A site that mixes hydrophobic side chains with strand backbone poses a double chemical problem: a binder must fit the nonpolar surface while satisfying the polar groups it buries. Here the site belongs to a bacterial glyoxal reductase, and the binder is a nanobody. All structures and binding outcomes below are computed predictions, not measurements.

Target sequence: MDEKKRAEIKNALAKHVDKISKACENSLKRLGTDYLDLYLLHWRGRIPLEETIEGMEKLREEGKILRWGVSNFDTADMEELWNTSSGKNCMTNQVLYHLGSRGIDFVLLPWQREHNMPIMAYSPLAQGGSLRSQLLNDPAIDDIADKYNVQPLQIALAWTIRSNKVIAIPKAVQDEHVLANAEAATIEFTEEDLSRIDQVFPNPTRKMPLDII

Starting nanobody: EVQLVESGGGVVQPGGSLRLSCAASGFILSRAPTYWYRQAAGIERELIAAIYFGGRTHYVDSVKGRFTISRDNSENTMYLQMNSLRAEDTGLYYCARPEFPFKVPGYPLIEHLSWGQGTLVTVSS

Predicted starting complex, target first:
């Protein structure tokens, strides 16, 4: 690697460290707070993962964030993370997960369960798209919703969080959404319920790439 | 420093096609997720398509099957091929990327984006 390439790489790394600090400071300013409860790496770039994590740990040491996590990491990314010096401080990995996108059941979810790291599911109510229509019109989902005296979308949320190893972040901006989300959290499916759901929304049979939105 | 410049907008009849371009400078497209948003008069910008750094794509239902997002890494340019255009596709089309590769859970994505200036698409007979 010639001297010019080395200088370009060094400059890129310095800009990355500066970007971490600037990004966090911008978020603190926009939210009107001195610290964040949780800060996520939205995606990994080309900068060595260990350097990004070190920047997150520096923010934690400075009291600007309490915890950090990652997003859209597949199993190989998580294995690399776990091998870094501070990777075990990662609180969560935020990924798309719901009845219409359950590919992570094959490898990623078991891996995170084994390492005591919860999944943070985004779009757990299938906000928009064909899944919402399918849920609202499926007779088996309707029967299960009637059994638990809830709505079909609450069945989808209850399924997503069924193992307590998944944290759901539903879009809750209205009171009725908050109450519906709380009701879904009390549902405990029987094995027959889960089998019926699996017949409509099958388990993955092979490793699939992450669904990203 | 970071710039996104949209082009390719214009007037087209229903059922027609357009190809939008988003030229990027100051960063490498393949190293970040990038998005197409559109804004019809009097409403908020809405996400319509995304291409992730690994090349996976996502579309909202209203455009799925009609629009195709792609990128040319050698030209550092993202594209949106729009086919079977409808009157409701009329609006300003923006390309966008996150300002930084970080987010706060529960904070809307749209508030973390850097934007181009937009290119106007008008679908009318």
């Amino acid at each position: 690697m010639d001297e010019k390439k080395r200088a370009e790489i060094k400059n890129a790394l310095a800009k990355h460290v500066d970007k971490i600090s600037k990004a966090c400071e911008n978020s603190l300013k926009r939210l009107g707070t001195d610290y964040l409860d949780l800060y996520l790496l939205h995606w990994r770039g080309r900068i060595p993962l260990e350097e990004t994590i070190e920047g997150m740990e520096k923010l934690r040491e400075e009291g600007k964030i309490l915890r950090w996590g990652v997003s859209n990491f597949d199993t190989a990314d998580m294995e690399e993370l776990w091998n870094t010096s501070s990777g075990k401080n990662c609180m969560t990995n935020q990924v798309l997960y719901h009845l219409g996108s359950r590919g992570i059941d094959f490898v990623l979810l078991p891996w995170q369960r084994e390492h005591n790291m919860p999944i943070m599911a985004y779009s757990p109510l299938a906000q928009g798209g064909s899944l919402r229509s399918q849920l609202l019109n499926d007779p088996a989902i309707d029967d299960i919703a009637d059994k638990y005296n809830v709505q079909p979308l609450q069945i989808a949320l209850a399924w997503t969080i069924r193992s307590n190893k998944v944290i759901a972040i539903p879009k809750a901006v209205q009171d009725e959404h908050v109450l519906a989300n709380a009701e879904a959290a009390t549902i405990e499916f029987t094995e027959e319920d889960l089998s019926r759901i699996d017949q409509v929304f099958p388990n993955p049979t092979r490793k699939m790439p992450l669904d990203i939105i | 420093e970071v710039q996104l410049v949209e082009s390719g907008g214009g007037v087209v009849q229903p059922g027609g096609s357009l190809r939008l371009s988003c030229a990027a400078s100051g960063f490498i497209l393949s190293r970040a997720p990038t998005y197409w948003y559109r804004q019809a008069a009097g409403i908020e910008r809405e996400l319509i398509a995304a291409i992730y750094f690994g090349g996976r794509t996502h579309y909202v239902d209203s455009v799925k099957g009609r629009f195709t997002i792609s990128r040319d890494n050698s030209e550092n340019t993202m594209y949106l091929q729009m086919n079977s255009l409808r009157a409701e596709d009329t609006g300003l089309y923006y390309c966008a990327r996150p300002e930084f590769p970080f987010k706060v859970p529960g904070y809307p994505l749209i508030e973390h984006l850097s934007w181009g200036q937009g290119t106007l698409v008008t679908v009318s007979s």

Numbering runs sequentially along each chain, without an antibody scheme. Initially, the binder's CDR3 loop lies along target residues Leu38 to His42, with its Phe102 among helix and strand side chains. CDR1 and CDR2 gather around the target's Trp43. Each mutant is made from, and compared with, the best design so far, called the working design.

Tyr107Arg is predicted to bind worse. The CDR3 tyrosine rests on the target's Leu31, whereas arginine cannot be placed reliably, so the contacts leave the cause uncertain.

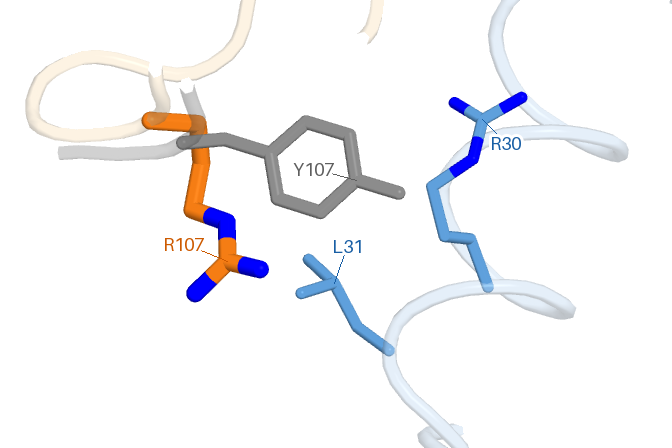
Tyr107Arg near Arg30 and Leu31, with the old side chain gray, the new one orange and target residues blue. Throughout, dashed lines are the polar contacts of just the one model drawn; the description keeps to bonds found in a majority of the models.

Phe53Asp is predicted to stabilize the complex and becomes the working design. In CDR2, phenylalanine lies against the target's Trp43, while aspartate only grazes Trp43 and Gly45. Packing does not explain the gain, though a negative charge may suit a target loop that carries Arg46.

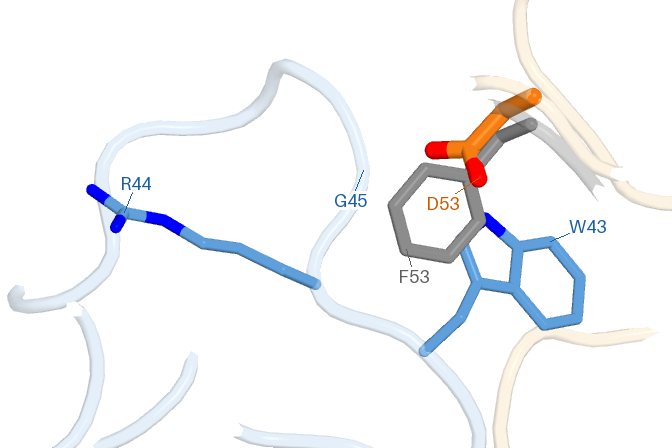
Phe53Asp beside target Trp43, Arg44 and Gly45.

Phe100Glu/Phe102Trp is predicted to destabilize the complex. Glutamate keeps contact with the target's Ala23 but loses Lys22. Tryptophan reaches target His16 and Lys19 and gives up Thr52 and Met56, suggesting that the larger ring cannot sit where phenylalanine does. Hydrogen bonds to target Ser71 and Arg30 also disappear, and either mutation could be responsible.

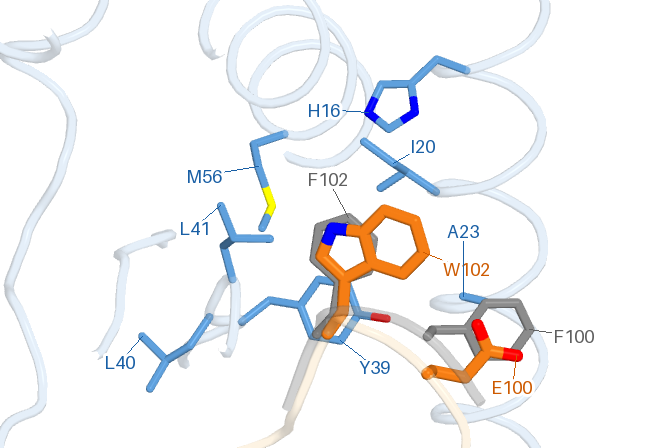
Phe100Glu/Phe102Trp with target His16, Ile20, Ala23, Tyr39 and Met56.

For Tyr35Lys/Phe102Leu, the prediction is far worse binding. Tyr35 in CDR1 only brushes the target's His42, but Phe102 nestles among target Ile20, Ala23, Tyr39, Leu41, Thr52 and Met56. Neither replacement has a dependable modelled position. Leucine may underfill this pocket, although the lysine could also be costly.

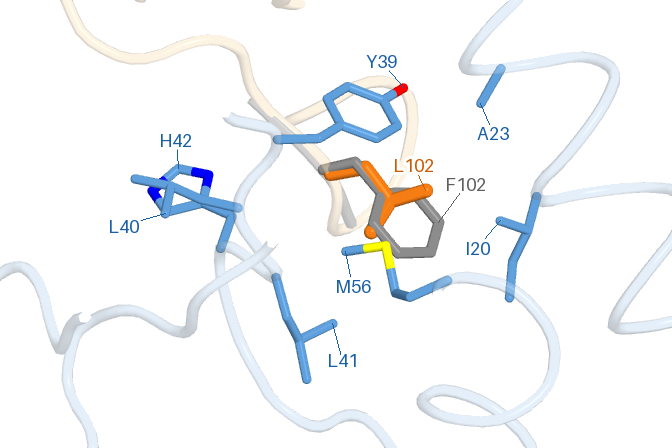
Phe102Leu among target Ile20, Tyr39, Leu41 and Met56.

Tyr35Thr/Lys103Val is predicted to bind far worse. Lys103 in CDR3 pairs its backbone with the target's Leu40, lies against Leu40 and His42, and hydrogen bonds to Ser71 and Gln94. Valine lacks that reach and polar tip, but the mutant's geometry is too uncertain to blame a particular contact or mutation.

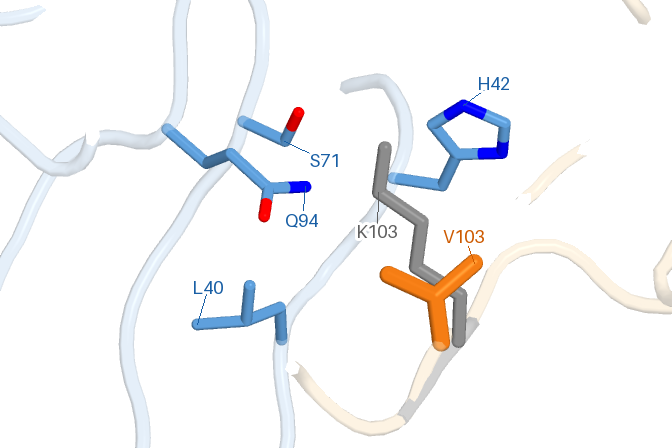
Lys103Val with target Leu40, His42, Ser71 and Gln94.

Pro101Leu/Glu111Asp is predicted to destabilize the complex greatly. Leucine preserves proline's backbone hydrogen bond to the target's His42 and its contact with Trp43, and adds Leu41. At position 111, a backbone hydrogen bond to target Arg30 is lost. That loss, or the removal of proline's rigidity from CDR3, may outweigh the extra packing.

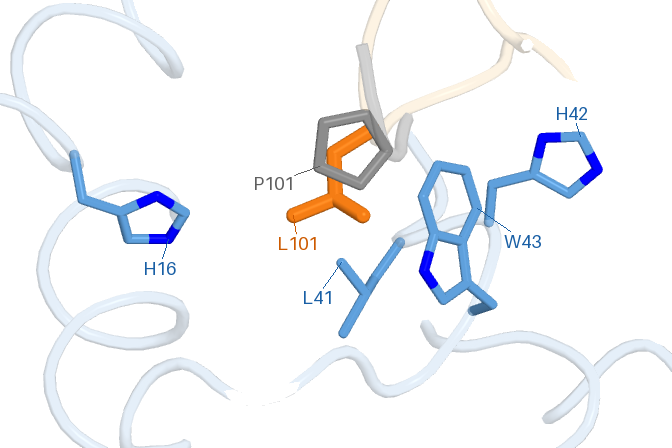
Pro101Leu beside target Leu41, His42 and Trp43.

With Phe102His/Val104Ile, the nanobody is predicted to bind far worse. Both original residues occupy nonpolar surroundings, Val104 against the target's Leu31, Leu36 and Tyr39. The new contacts are unresolved. Burying a polar histidine and crowding in a larger isoleucine are both plausible costs.

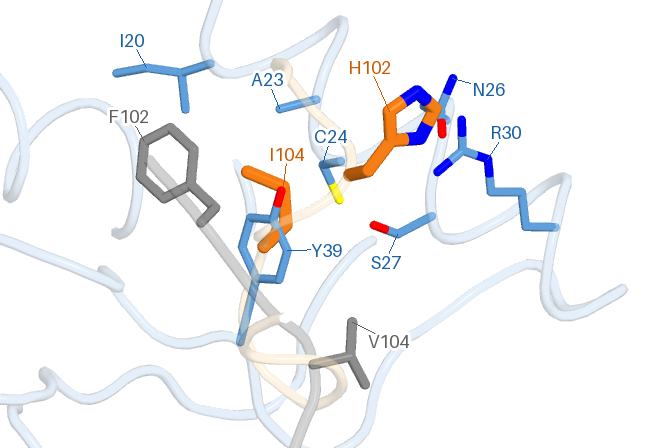
Phe102His/Val104Ile laid onto the earlier design's pose, with target Ile20, Ala23, Ser27, Arg30 and Tyr39.

Arg31Asn/Phe100Ser/Lys103Ile is predicted to bind better, and all three mutations carry forward. In CDR1, Arg31 holds a positive charge near the target's Arg46, and asparagine replaces this likely repulsion with a hydrogen bond. Serine gives up most of phenylalanine's packing on target Lys22 and Ala23. Isoleucine retains the backbone bond to target Leu40 and the packing against Leu40 and His42, so lysine's bonds to Ser71 and Gln94 appear dispensable here. It may also avoid the cost of stripping water from a charge, but the individual contributions cannot be separated.

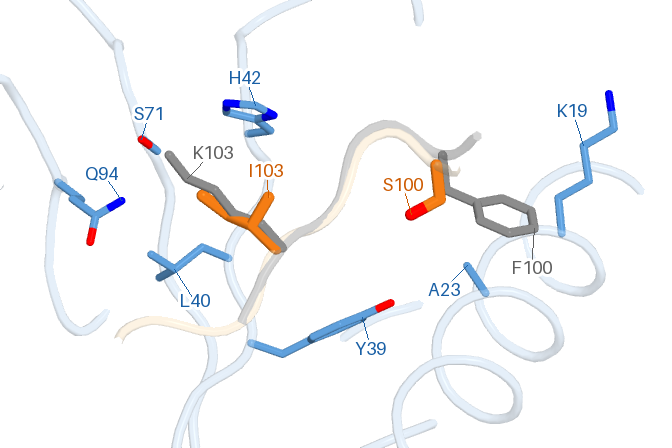
Lys103Ile and Phe100Ser with target Ala23, Leu40, His42, Ser71 and Gln94.

Leu109Tyr is predicted to destabilize the complex. The CDR3 leucine scarcely reaches the target's His42, whereas tyrosine packs against it. The added contact does not explain the setback.

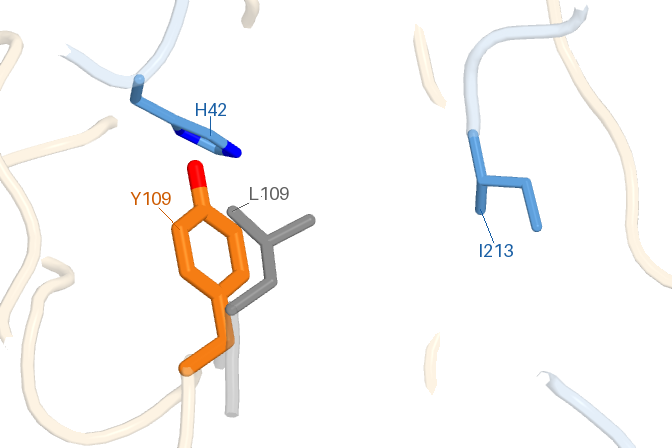
Leu109Tyr near target His42 and Ile213.

Ser30Gly leaves predicted binding about the same and is not kept. The CDR1 serine has only a glancing contact with the target's Arg46, and glycine has no lasting one, so little seems to be at stake.

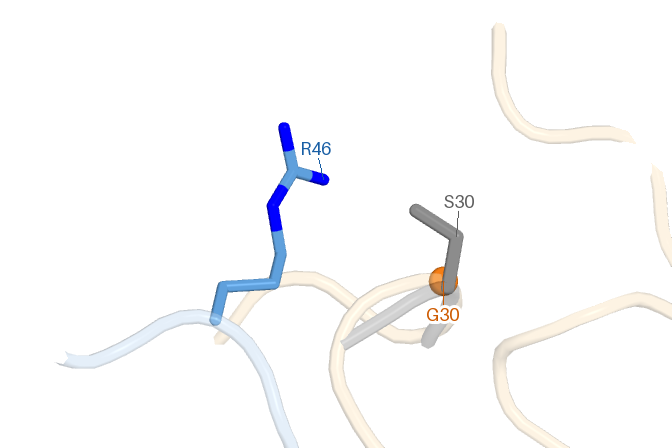
Ser30Gly near target Arg46.

Phe102Ile/Ile103Ser/Glu111Asp is predicted to bind far worse. It alters the pocket-filling ring, the side chain lying on target Leu40 and His42, and the residue whose backbone bonds to target Arg30. None of the replacements can be located with confidence. Lost hydrophobic bulk is a reasonable, though unisolated, explanation.

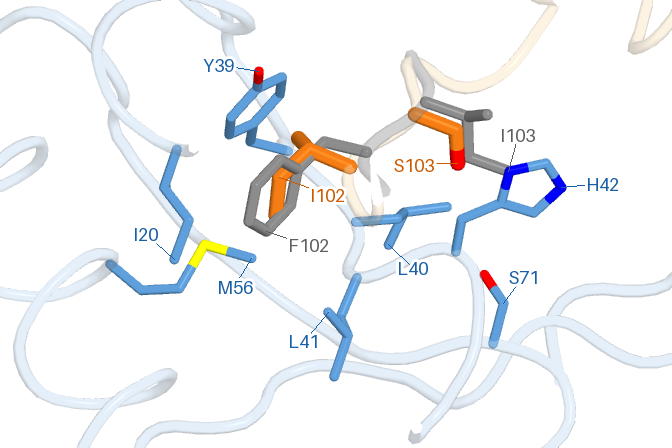
Phe102Ile and Ile103Ser with target Ile20, Tyr39, Leu40, His42 and Met56.

Tyr107Met makes little difference to predicted stability, so tyrosine stays. Methionine maintains the contact with the target's Leu31 and also leans on Arg30, suggesting that a flexible nonpolar chain can stand in for the ring.

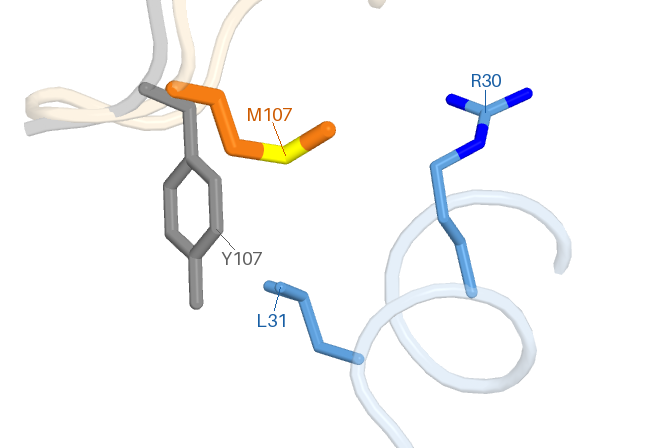
Tyr107Met beside target Arg30 and Leu31.

Arg56Thr is predicted to bind about as well as the working design, which is retained. The CDR2 arginine donates a hydrogen bond to the backbone of the target's Leu210, while threonine makes no persistent contact. Such a bond may gain little over bonding to water.

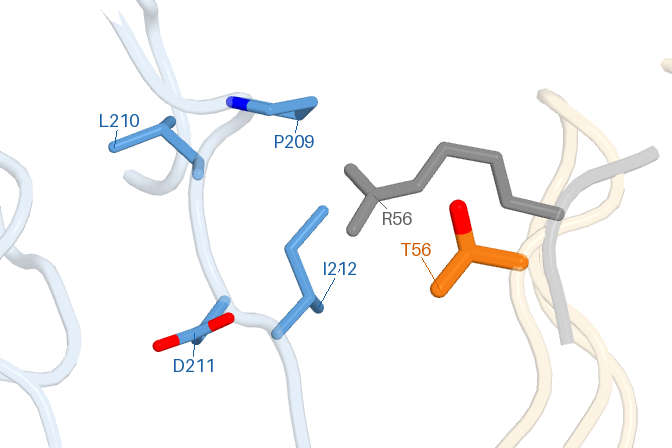
Arg56Thr near target Pro209, Leu210 and Ile212.

Tyr52Phe/Pro105Ala is predicted to stabilize the complex and becomes the working design. Without its hydroxyl, CDR2 residue 52 loses hydrogen bonds to the backbone of target Ile212 and Ile213, but its packing extends from Ile212 to Asn72 and Ile213. Alanine in CDR3 stays against target Leu38 and Leu40, loses Met120, and gains a backbone hydrogen bond with Leu38. Unlike proline, alanine has a backbone NH to donate, which plausibly extends the pairing along the target strand. Either mutation may supply the gain, which comes even as the binder's His58 leaves target Ile213.

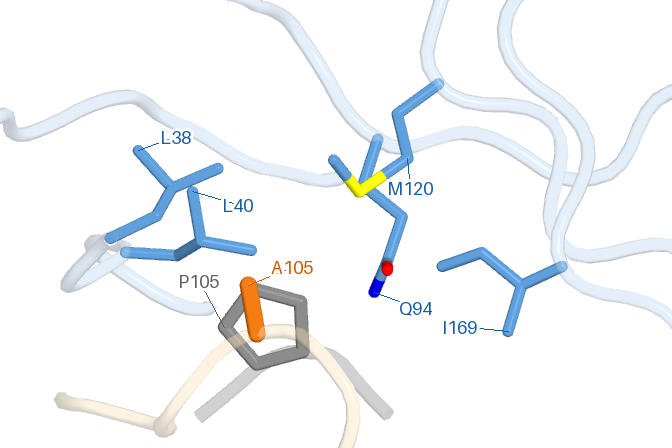
Pro105Ala with target Leu38, Leu40 and Met120.

Ile28Arg/Ser30Gln/Leu109Trp is predicted to bind worse. Position 28 in CDR1 has no stable target contact before or after, and position 30 still only skims target Arg46. Tryptophan settles against target His42, while the binder's Phe52 loses Asn72. Together with Leu109Tyr, this suggests that a large aromatic residue is unhelpful at 109.

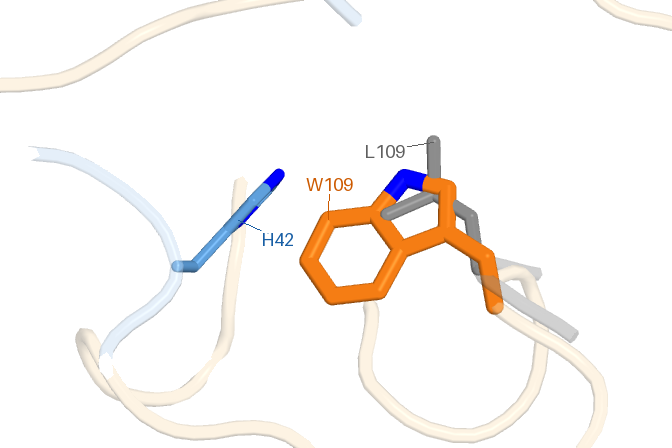
Leu109Trp beside target His42.

Ile28Thr/Asn31Arg/Asp53Phe is predicted to destabilize the complex. Threonine, like isoleucine, makes no lasting contact. Arginine trades hydrogen bonds to the target's Trp43 and Arg46 for a close approach of like charges, phenylalanine returns to Trp43, and the binder's Phe52 slips off Asn72. The result agrees with the earlier gains from mutants that removed Arg31 and Phe53.

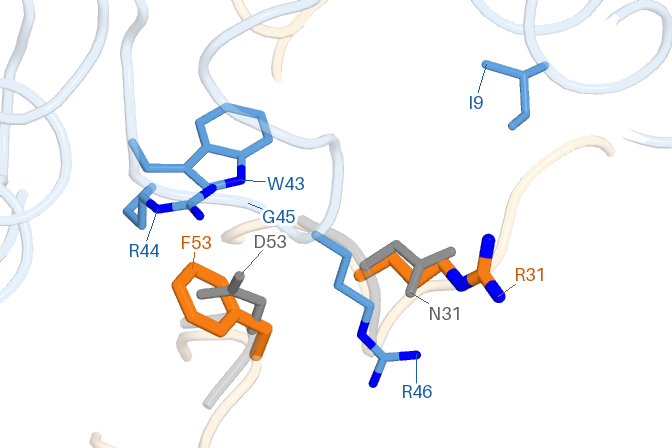
Asn31Arg and Asp53Phe with target Trp43, Arg44, Gly45 and Arg46.

Tyr35Trp/Ser100Phe/Tyr107Arg leaves predicted binding essentially unchanged and is not adopted. Marginal contacts become packing, with Trp35 on the target's His42 and Phe100 on its Ala23 and Asn26. The binder's His58 regains Ile213 as its Phe52 loses Asn72. Arginine keeps tyrosine's contact with target Leu31, so its earlier penalty may depend on context or be offset here.

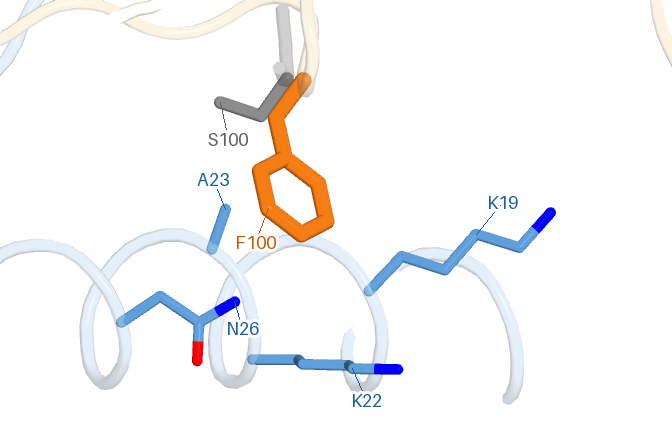
Ser100Phe near target Lys22, Ala23 and Asn26.

The best design overall is Arg31Asn/Tyr52Phe/Phe53Asp/Phe100Ser/Lys103Ile/Pro105Ala. It is predicted to bind far better than the starting nanobody, with a confidently modelled interface.

Final sequence: EVQLVESGGGVVQPGGSLRLSCAASGFILSNAPTYWYRQAAGIERELIAAIFDGGRTHYVDSVKGRFTISRDNSENTMYLQMNSLRAEDTGLYYCARPESPFIVAGYPLIEHLSWGQGTLVTVSS

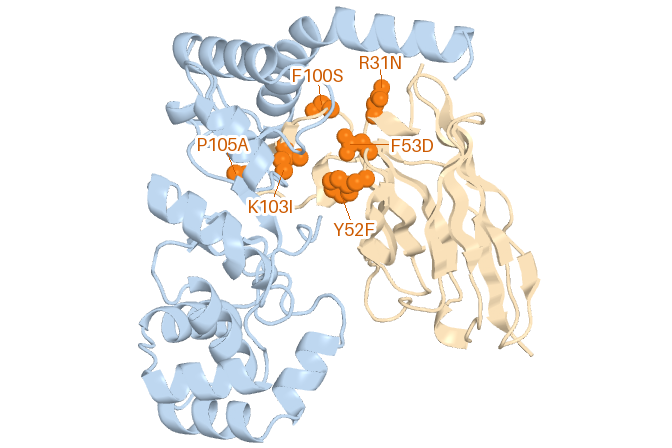
The final complex, with the target pale blue, the binder pale orange and side chains that differ from the start as orange spheres.

The predictions favor a binder whose CDR3 residues 101 to 105 carry the interface, pairing their backbone with the target's His42, Leu40 and Leu38 while presenting nonpolar side chains. The preferred set is proline at 101, phenylalanine in the pocket at 102, isoleucine at 103, valine at 104 and alanine, with its free NH, at 105. Near target Trp43 and Arg46, they favor a neutral hydrogen-bonding residue at binder position 31 and aspartate at 53. Phenylalanine at 52 suits target Ile212 and Ile213, and a small serine suffices at 100.

They disfavor positive charge facing target Arg46 and large aromatic residues at binder position 109. Every mutant that replaces Phe102 is also predicted to bind worse, although each carries other mutations. Binder positions 30, 56 and 107 tolerate at least some change, and added packing alone is no assurance of better predicted binding.